User: The target is the phosphocarrier protein HPr from Bacillota.

Target sequence: MKEMLVTIVNDTGLHARPAAQFVQRAQRFKADISVKKEEMCVNGKSMIGILTLGANKGSQIKIIANGEDEVEAAKQLAEFVNSGLEE

Starting binder: SELDKYDFLDKEGLKELIKEYAPNFYKQFMKVSGDEEGFDLFIELLIKEILKNKDFFKSKKNRKKFIDKLDKGDFKKFKNMSLEDKVKFLIN

Folding the sequences together gives this model.
């Protein structure tokens, strides 16, 4: 299991197109991907889950990857968030 | 059937089909998304997963089964599935 703590830096947060981009990238990995904000934990490969999380600019989230490619998955998804989710 | 006039691989067609024939799912989705843009993007991602199973979707019976299960499904449980698992669930 690999965990990465990151802060949302883009204006939109994990909503609309940024959410779709995150989900699409998460789906490329074999590992199970979870995203946690405060007490809420959602499936990172579920757009409905990510939208439910309600992560806005400034939110601190934890990316949790568990599986064959967990290290690469957590690293790449954290780097994508830090880059501003292509926004 | 009426479903046959919609192309499941066309974004606008699939959006209209879900609004018309899976209205309970659409209503619950909009409570979470808050806007049509989120729904548009969900449909784009859903089509990519449908394409991985497109032989299944050639059948009229299978397309009806997919939409019926989407609308009748437990949304709370369904919303936590990955898109891949959502499609696998709906086609079995």
């Amino acid at each position: 299991m690999k965990e990465m703590l990151v802060t949302i830096v883009n204006d939109t947060g994990l909503h609309a197109r940024p959410a779709a981009q995150f989900v699409q990238r998460a789906q490329r990995f074999k590992a199970d991907i979870s995203v946690k904000k405060e007490e809420m934990c959602v499936n990172g490969k579920s757009m409905i889950g990510i939208l439910t999380l309600g992560a806005n600019k400034g939110s601190q989230i934890k990316i949790i990857a568990n599986g064959e490619d967990e290290v690469e998955a957590a690293k790449q998804l954290a780097e994508f968030v830090n880059s501003g989710l292509e926004e | 059937s009426e479903l046959d006039k919609y192309d499941f691989l066309d974004k606008e067609g699939l959006k209209e089909l879900i609004k018309e024939y899976a209205p309970n799912f659409y209503k619950q989705f909009m409570k979470v998304s808050g806007d049509e843009e989120g729904f548009d993007l969900f449909i784009e991602l859903l089509i990519k997963e449908i394409l991985k199973n497109k032989d299944f979707f050639k059948s009229k019976k299978n397309r009806k089964k997919f939409i019926d299960k989407l609308d009748k499904g437990d949304f709370k449980k369904f919303k936590n599935m990955s898109l891949e698992d959502k499609v696998k669930f709906l086609i079995n």

Expert: None of the binders here has been made or tested, so every structure and binding effect is a prediction.

User: What does F78E do to the starting binder?

Expert: It is predicted to destabilize the complex, so the starting binder remains the parent. Phe78, in binder helix 6, rests against the target's Ile48, and glutamate loses that contact. The hydrogen bond from binder Lys86 to target Ser46 also goes. A charged carboxylate is probably a poor neighbor for the nonpolar isoleucine.

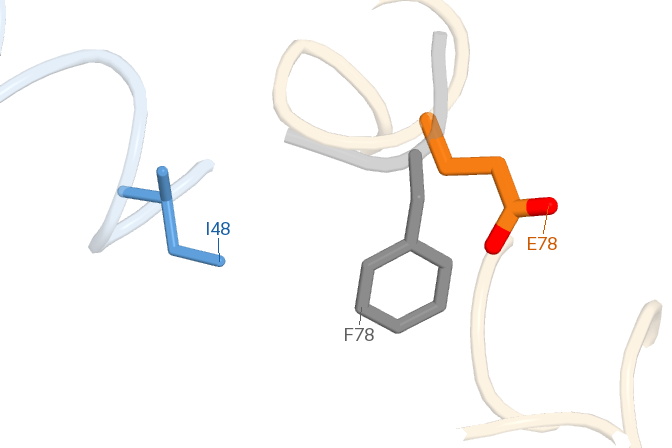
F78E beside target Ile48, with the old side chain in gray, the new one in orange and the target in blue. Throughout, dashed lines are the polar contacts of just the one model drawn; the description keeps to bonds found in a majority of the models.

User: How about E37D, G38A, E49L and K79R together?

Expert: They score far below the parent. In binder helix 4, the shorter Asp37 no longer reaches target Ala16, Leu49 gives up a faint contact with target Gln27, and Ala38 only grazes the surface. Arg79 keeps the lysine's contacts. Binder Phe42 and Leu45 both lose target Met47, which suggests helix 4 sits less snugly, though no single swap can be blamed.

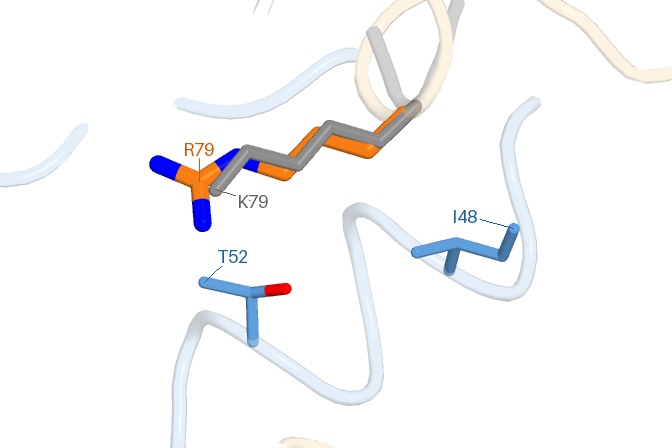
K79R with target Ile48 and Thr52.

User: What happens with K79M and S82D?

Expert: A large predicted loss, with no reliable binding arrangement. In the parent, Lys79 touches target Ile48 and makes backbone hydrogen bonds to target Ser46 and Gly49, while the binder's loop residue Ser82 lies against target Lys45. Aspartate might seem a natural partner for that lysine, but the new contacts cannot be read.

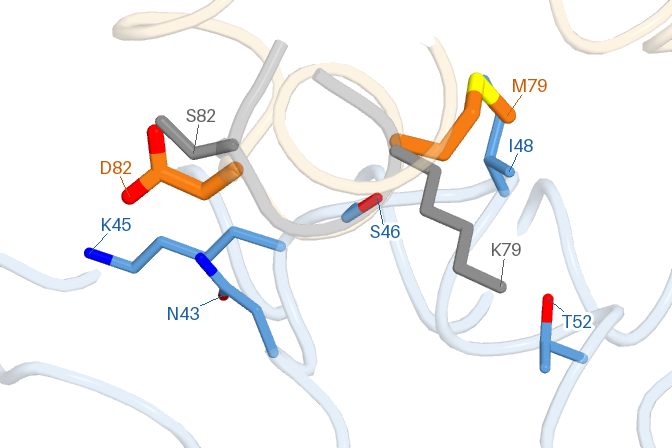
K79M and S82D laid onto the parent's pose, near target Lys45, Ser46 and Ile48.

User: And E37I with L41M?

Expert: The pair is computed to be strongly unfavorable, and the binder's placement becomes uncertain. Both sit in helix 4, where Glu37 meets target Ala16 and Leu41 covers target Ala16, Arg17 and Met47. Removing a charge or trading leucine for the more flexible methionine could each unsettle this patch.

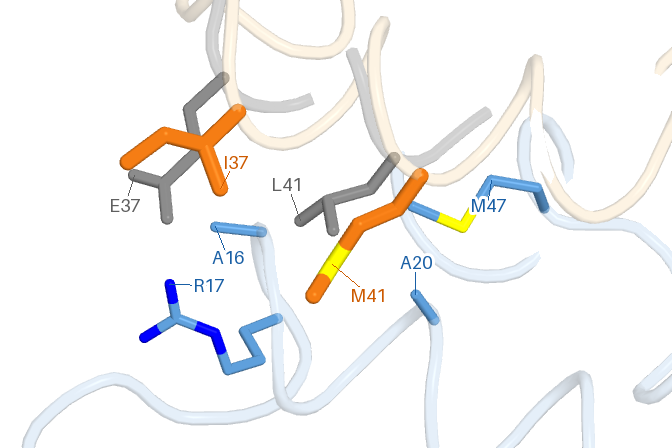
L41M and E37I with target Ala16, Arg17, Ala20 and Met47.

User: What about E37Y alone?

Expert: It scores far below the parent. Tyrosine touches target Ala16 just as glutamate does, so the contacts don't explain the drop. Possibly the negative charge is useful near target Arg17, or the ring is too bulky here.

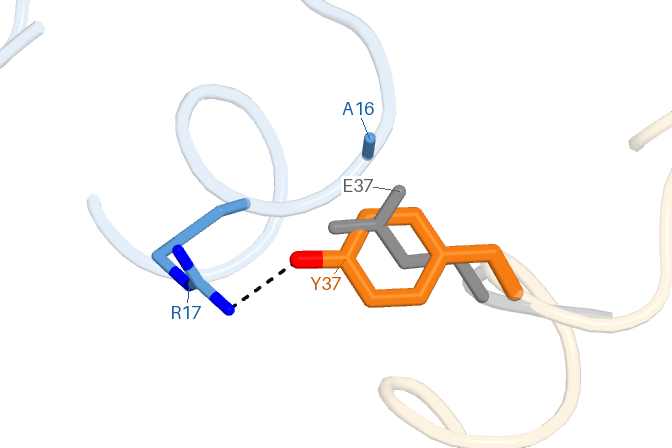
E37Y beside target Ala16 and Arg17.

User: How do V32T and E37K fare?

Expert: They are predicted to destabilize the complex greatly, leaving no dependable pose. Val32, in binder helix 3, sits against target Leu51 and Thr52. Threonine has a similar shape but brings a hydroxyl to that largely nonpolar spot, while Lys37 reverses a charge near target Arg17. Either could be costly.

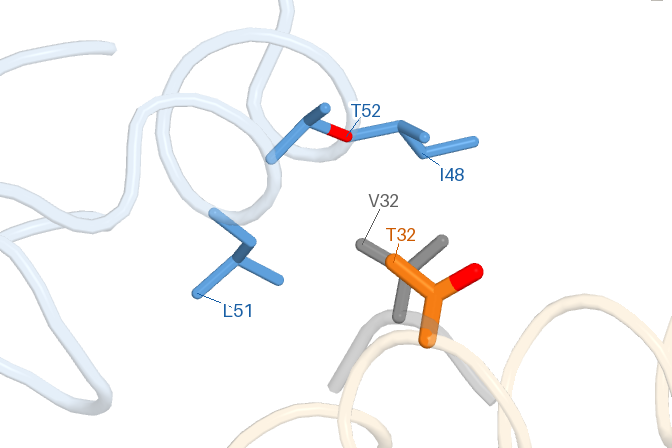
V32T laid onto the parent's pose, with target Ile48, Leu51 and Thr52.

User: What comes of F25I, E37P, F75L and L83V?

Expert: A large predicted loss, and the binder docks differently. Phe25 and Phe75 both press against target Ile48 in the parent, whereas Ile25 loses it and Leu75 only brushes it. Pro37, a residue that tends to disrupt helices, loses target Ala16, and Val83 loses target Val23, Gln27 and Lys45. With the whole pose changed, the individual effects are hidden.

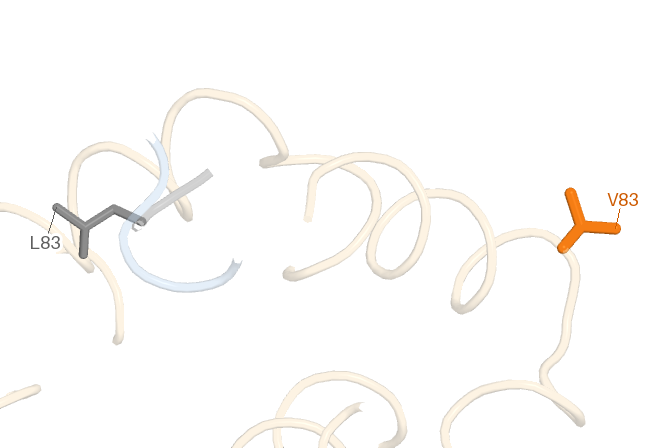
L83V with the old binder laid onto the new pose, where no target residue is close enough to be drawn.

User: Suppose L83V is paired with K48E instead?

Expert: That scores far below the parent. Binder position 48 skims target Gln24 with either side chain. Leu83, in helix 7, reaches target Val23 and Gln27 and shares a backbone hydrogen bond with target Lys45, but valine keeps only faint contacts. Binder Phe78 also slips off target Ile48. The shorter valine is a plausible cause, although the charge reversal may contribute.

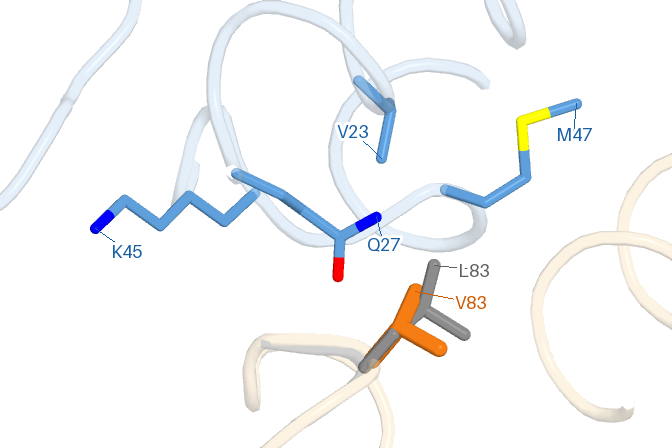
L83V with target Val23, Gln27, Lys45 and Met47.

User: What do K79A and N80K do?

Expert: They are predicted to stabilize the complex, and this design becomes the parent. Both lie in binder helix 6. Ala79 keeps the contact with target Ile48 and the backbone hydrogen bond to target Ser46, losing the one to Gly49. Lys80 keeps the backbone hydrogen bond to target Asn43. Nothing new explains the gain, but a long side chain seems unnecessary at 79.

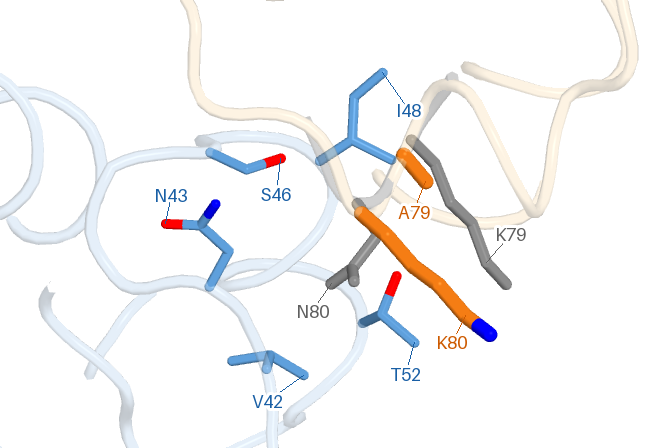
K79A and N80K near target Asn43, Ser46 and Ile48.

User: On that parent, what about Y6K, V32I, D35E and F75I?

Expert: The set gives a predicted gain, and all four carry forward. Ile32 touches target Ile48 and Leu51, where valine touches Leu51 and Thr52. Ile75 keeps target Ile48, the loop residue Glu35 just reaches target Ala16, and position 6 stays off the interface.

Nearby, binder Phe29 picks up target Leu51, the backbone bond to target Ser46 passes from Ala79 to Phe78, and Ala79 bonds to target Asn43, though Leu83 loses target Gln27. Fuller nonpolar cover of Ile48 and Leu51 may be the reason, but no swap is isolated.

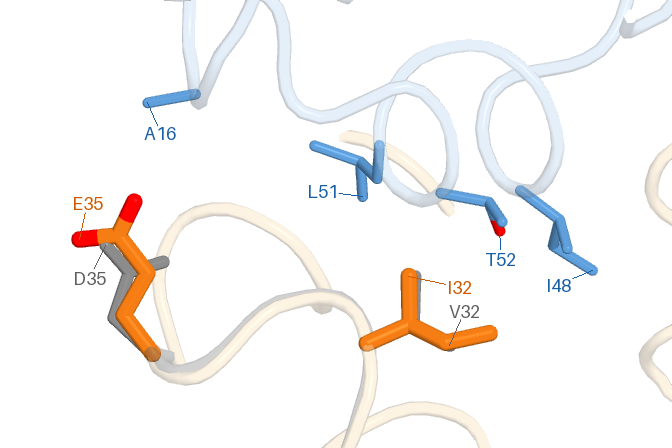
V32I and D35E with target Ala16, Ile48, Leu51 and Thr52.

User: What is the effect of S33A?

Expert: It is computed to be unfavorable, so the parent keeps Ser33. Either residue at this helix 3 position makes only glancing contact with target Leu51. The hydroxyl may help within the binder, but the interface shows no clear cause.

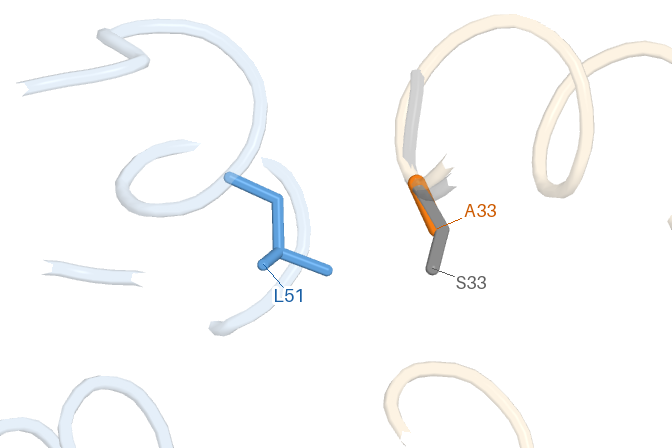
S33A beside target Leu51.

User: And F25V?

Expert: This single swap brings a large predicted loss, and the binder has no trustworthy placement. Phe25, in helix 3, is among the side chains surrounding target Ile48. The much smaller valine probably leaves a gap there or weakens the binder's own core. That fits the earlier loss of contact with isoleucine at this position.

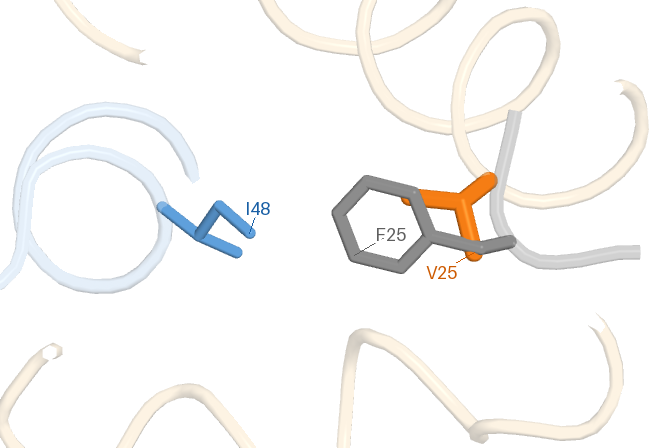
F25V beside target Ile48.

User: How does K80R compare?

Expert: Arginine scores below lysine, which stays. The positive charge and the backbone hydrogen bond to target Asn43 both survive, but binder Phe78 loses its contact with target Ile48. The broader guanidinium group may nudge helix 6 out of place.

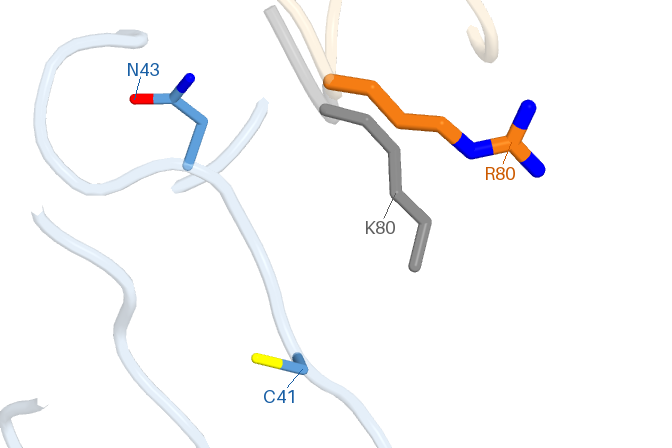
K80R near target Cys41 and Asn43.

User: What does K86Q change?

Expert: It is computed to be favorable and joins the parent. In binder helix 7, Lys86 hydrogen-bonds to target Ser46 and touches Ile48, while glutamine keeps only the hydrogen bond. Binder Ala79 gains target Thr52, and Phe78 loses its backbone bond to Ser46. A neutral amide may serve the serine at less cost than a partly buried charge.

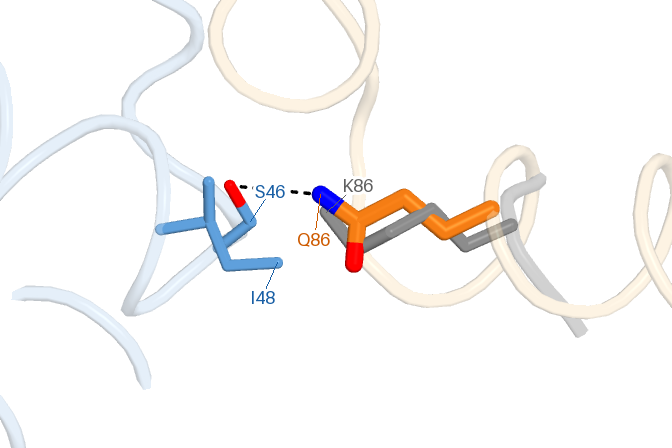
K86Q with target Ser46 and Ile48.

User: What about L45S with S82Y?

Expert: Together they score far below the parent, and the docking is unresolved. Leu45, in binder helix 4, spans target Val23, Gln24 and Met47, a patch that a small polar serine is unlikely to cover. Ser82 lightly touches target Asn43, Lys45 and Ser46, where tyrosine could crowd the loop. Their effects cannot be separated.

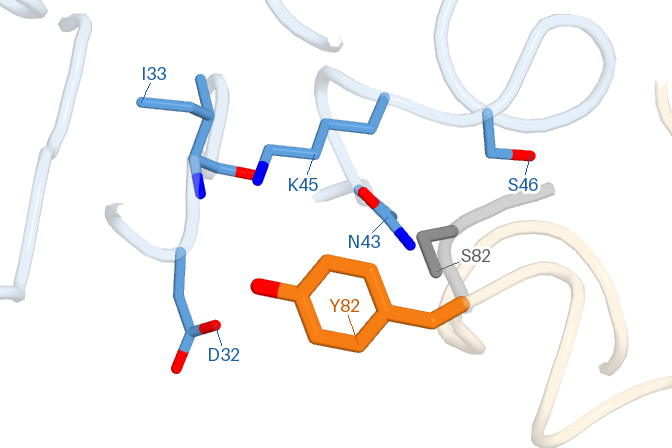
S82Y near target Asn43, Lys45 and Ser46.

User: How do E35K, E44R, F78S and Q86M turn out?

Expert: They are predicted to destabilize the complex and are dropped. Lys35 and Arg44 lose faint contacts with target Ala16 and Arg17, respectively, and add positive charge near that arginine. Ser78 still touches target Ile48 and gains a backbone bond to target Ser46. Met86, however, cannot replace glutamine's hydrogen bond to Ser46, and binder Met81 loses its own. Charge and lost bonds may both matter.

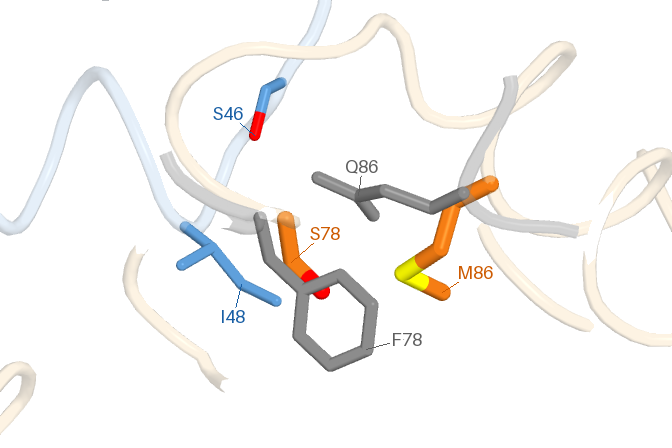
F78S and Q86M with target Ser46 and Ile48.

User: And G38L?

Expert: It is computed to be strongly unfavorable. Gly38, in binder helix 4, hardly meets target Met47, whereas leucine contacts target Ala16, Met47 and Leu51. Binder Glu37 even gains a salt bridge to target Arg17, and Leu41 gains Met47. Yet Glu37 and Leu41 both lose Ala16, and Ile32 loses target Thr52. The added bulk probably displaces its neighbors, so new contacts need not mean a better fit.

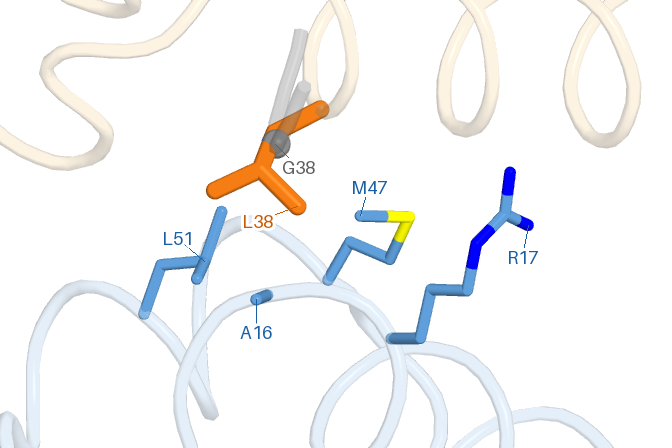
G38L with target Ala16, Arg17, Met47 and Leu51.

User: Which design is best overall, and what does this target want?

Expert: The best is the parent from the K86Q round, which also carries Y6K, V32I, D35E, F75I, K79A and N80K. It scores far above the start, and its interface is predicted with confidence.

Final binder: SELDKKDFLDKEGLKELIKEYAPNFYKQFMKISGEEEGFDLFIELLIKEILKNKDFFKSKKNRKKFIDKLDKGDIKKFAKMSLEDQVKFLIN

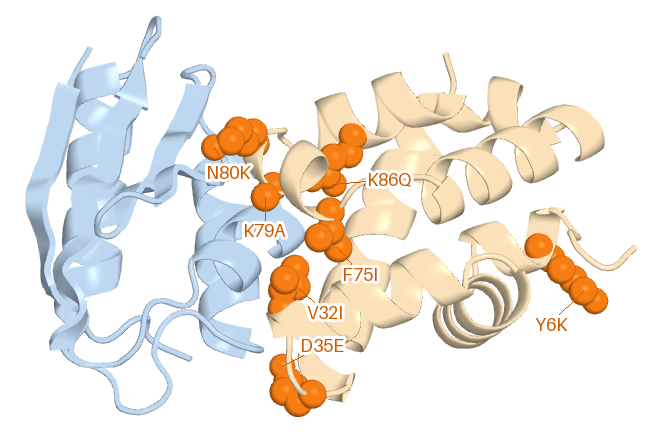
The final complex, with the target in pale blue, the binder in pale orange and the side chains that differ from the start as orange spheres.

The predictions favor a nonpolar enclosure for target Ile48, extending to Leu51 and Thr52. The binder builds it from Phe25, Phe29, Ile32, Phe42, Ile75, Phe78 and Ala79. The clearest single-swap evidence supports keeping a large ring at 25 and avoiding a negative charge at 78.

Along helix 4, the favored designs keep Leu41 against target Ala16, Arg17 and Ala20, and Leu45 against target Val23, Gln24 and Met47. Glu37 and the tiny Gly38 remain too, since every variant altering either scores far lower, though only tyrosine at 37 and leucine at 38 appear alone.

The target's stretch from Cys41 to Ser46 takes hydrogen bonds from binder Ala79, Lys80, Met81, Leu83 and Gln86, many through the backbone. Here the predictions prefer lysine to arginine at 80 and neutral, polar glutamine to lysine at 86. They also argue against removing the hydroxyl at 33 and, less certainly because other swaps come along, against shortening binder Leu45 or Leu83 or enlarging Ser82.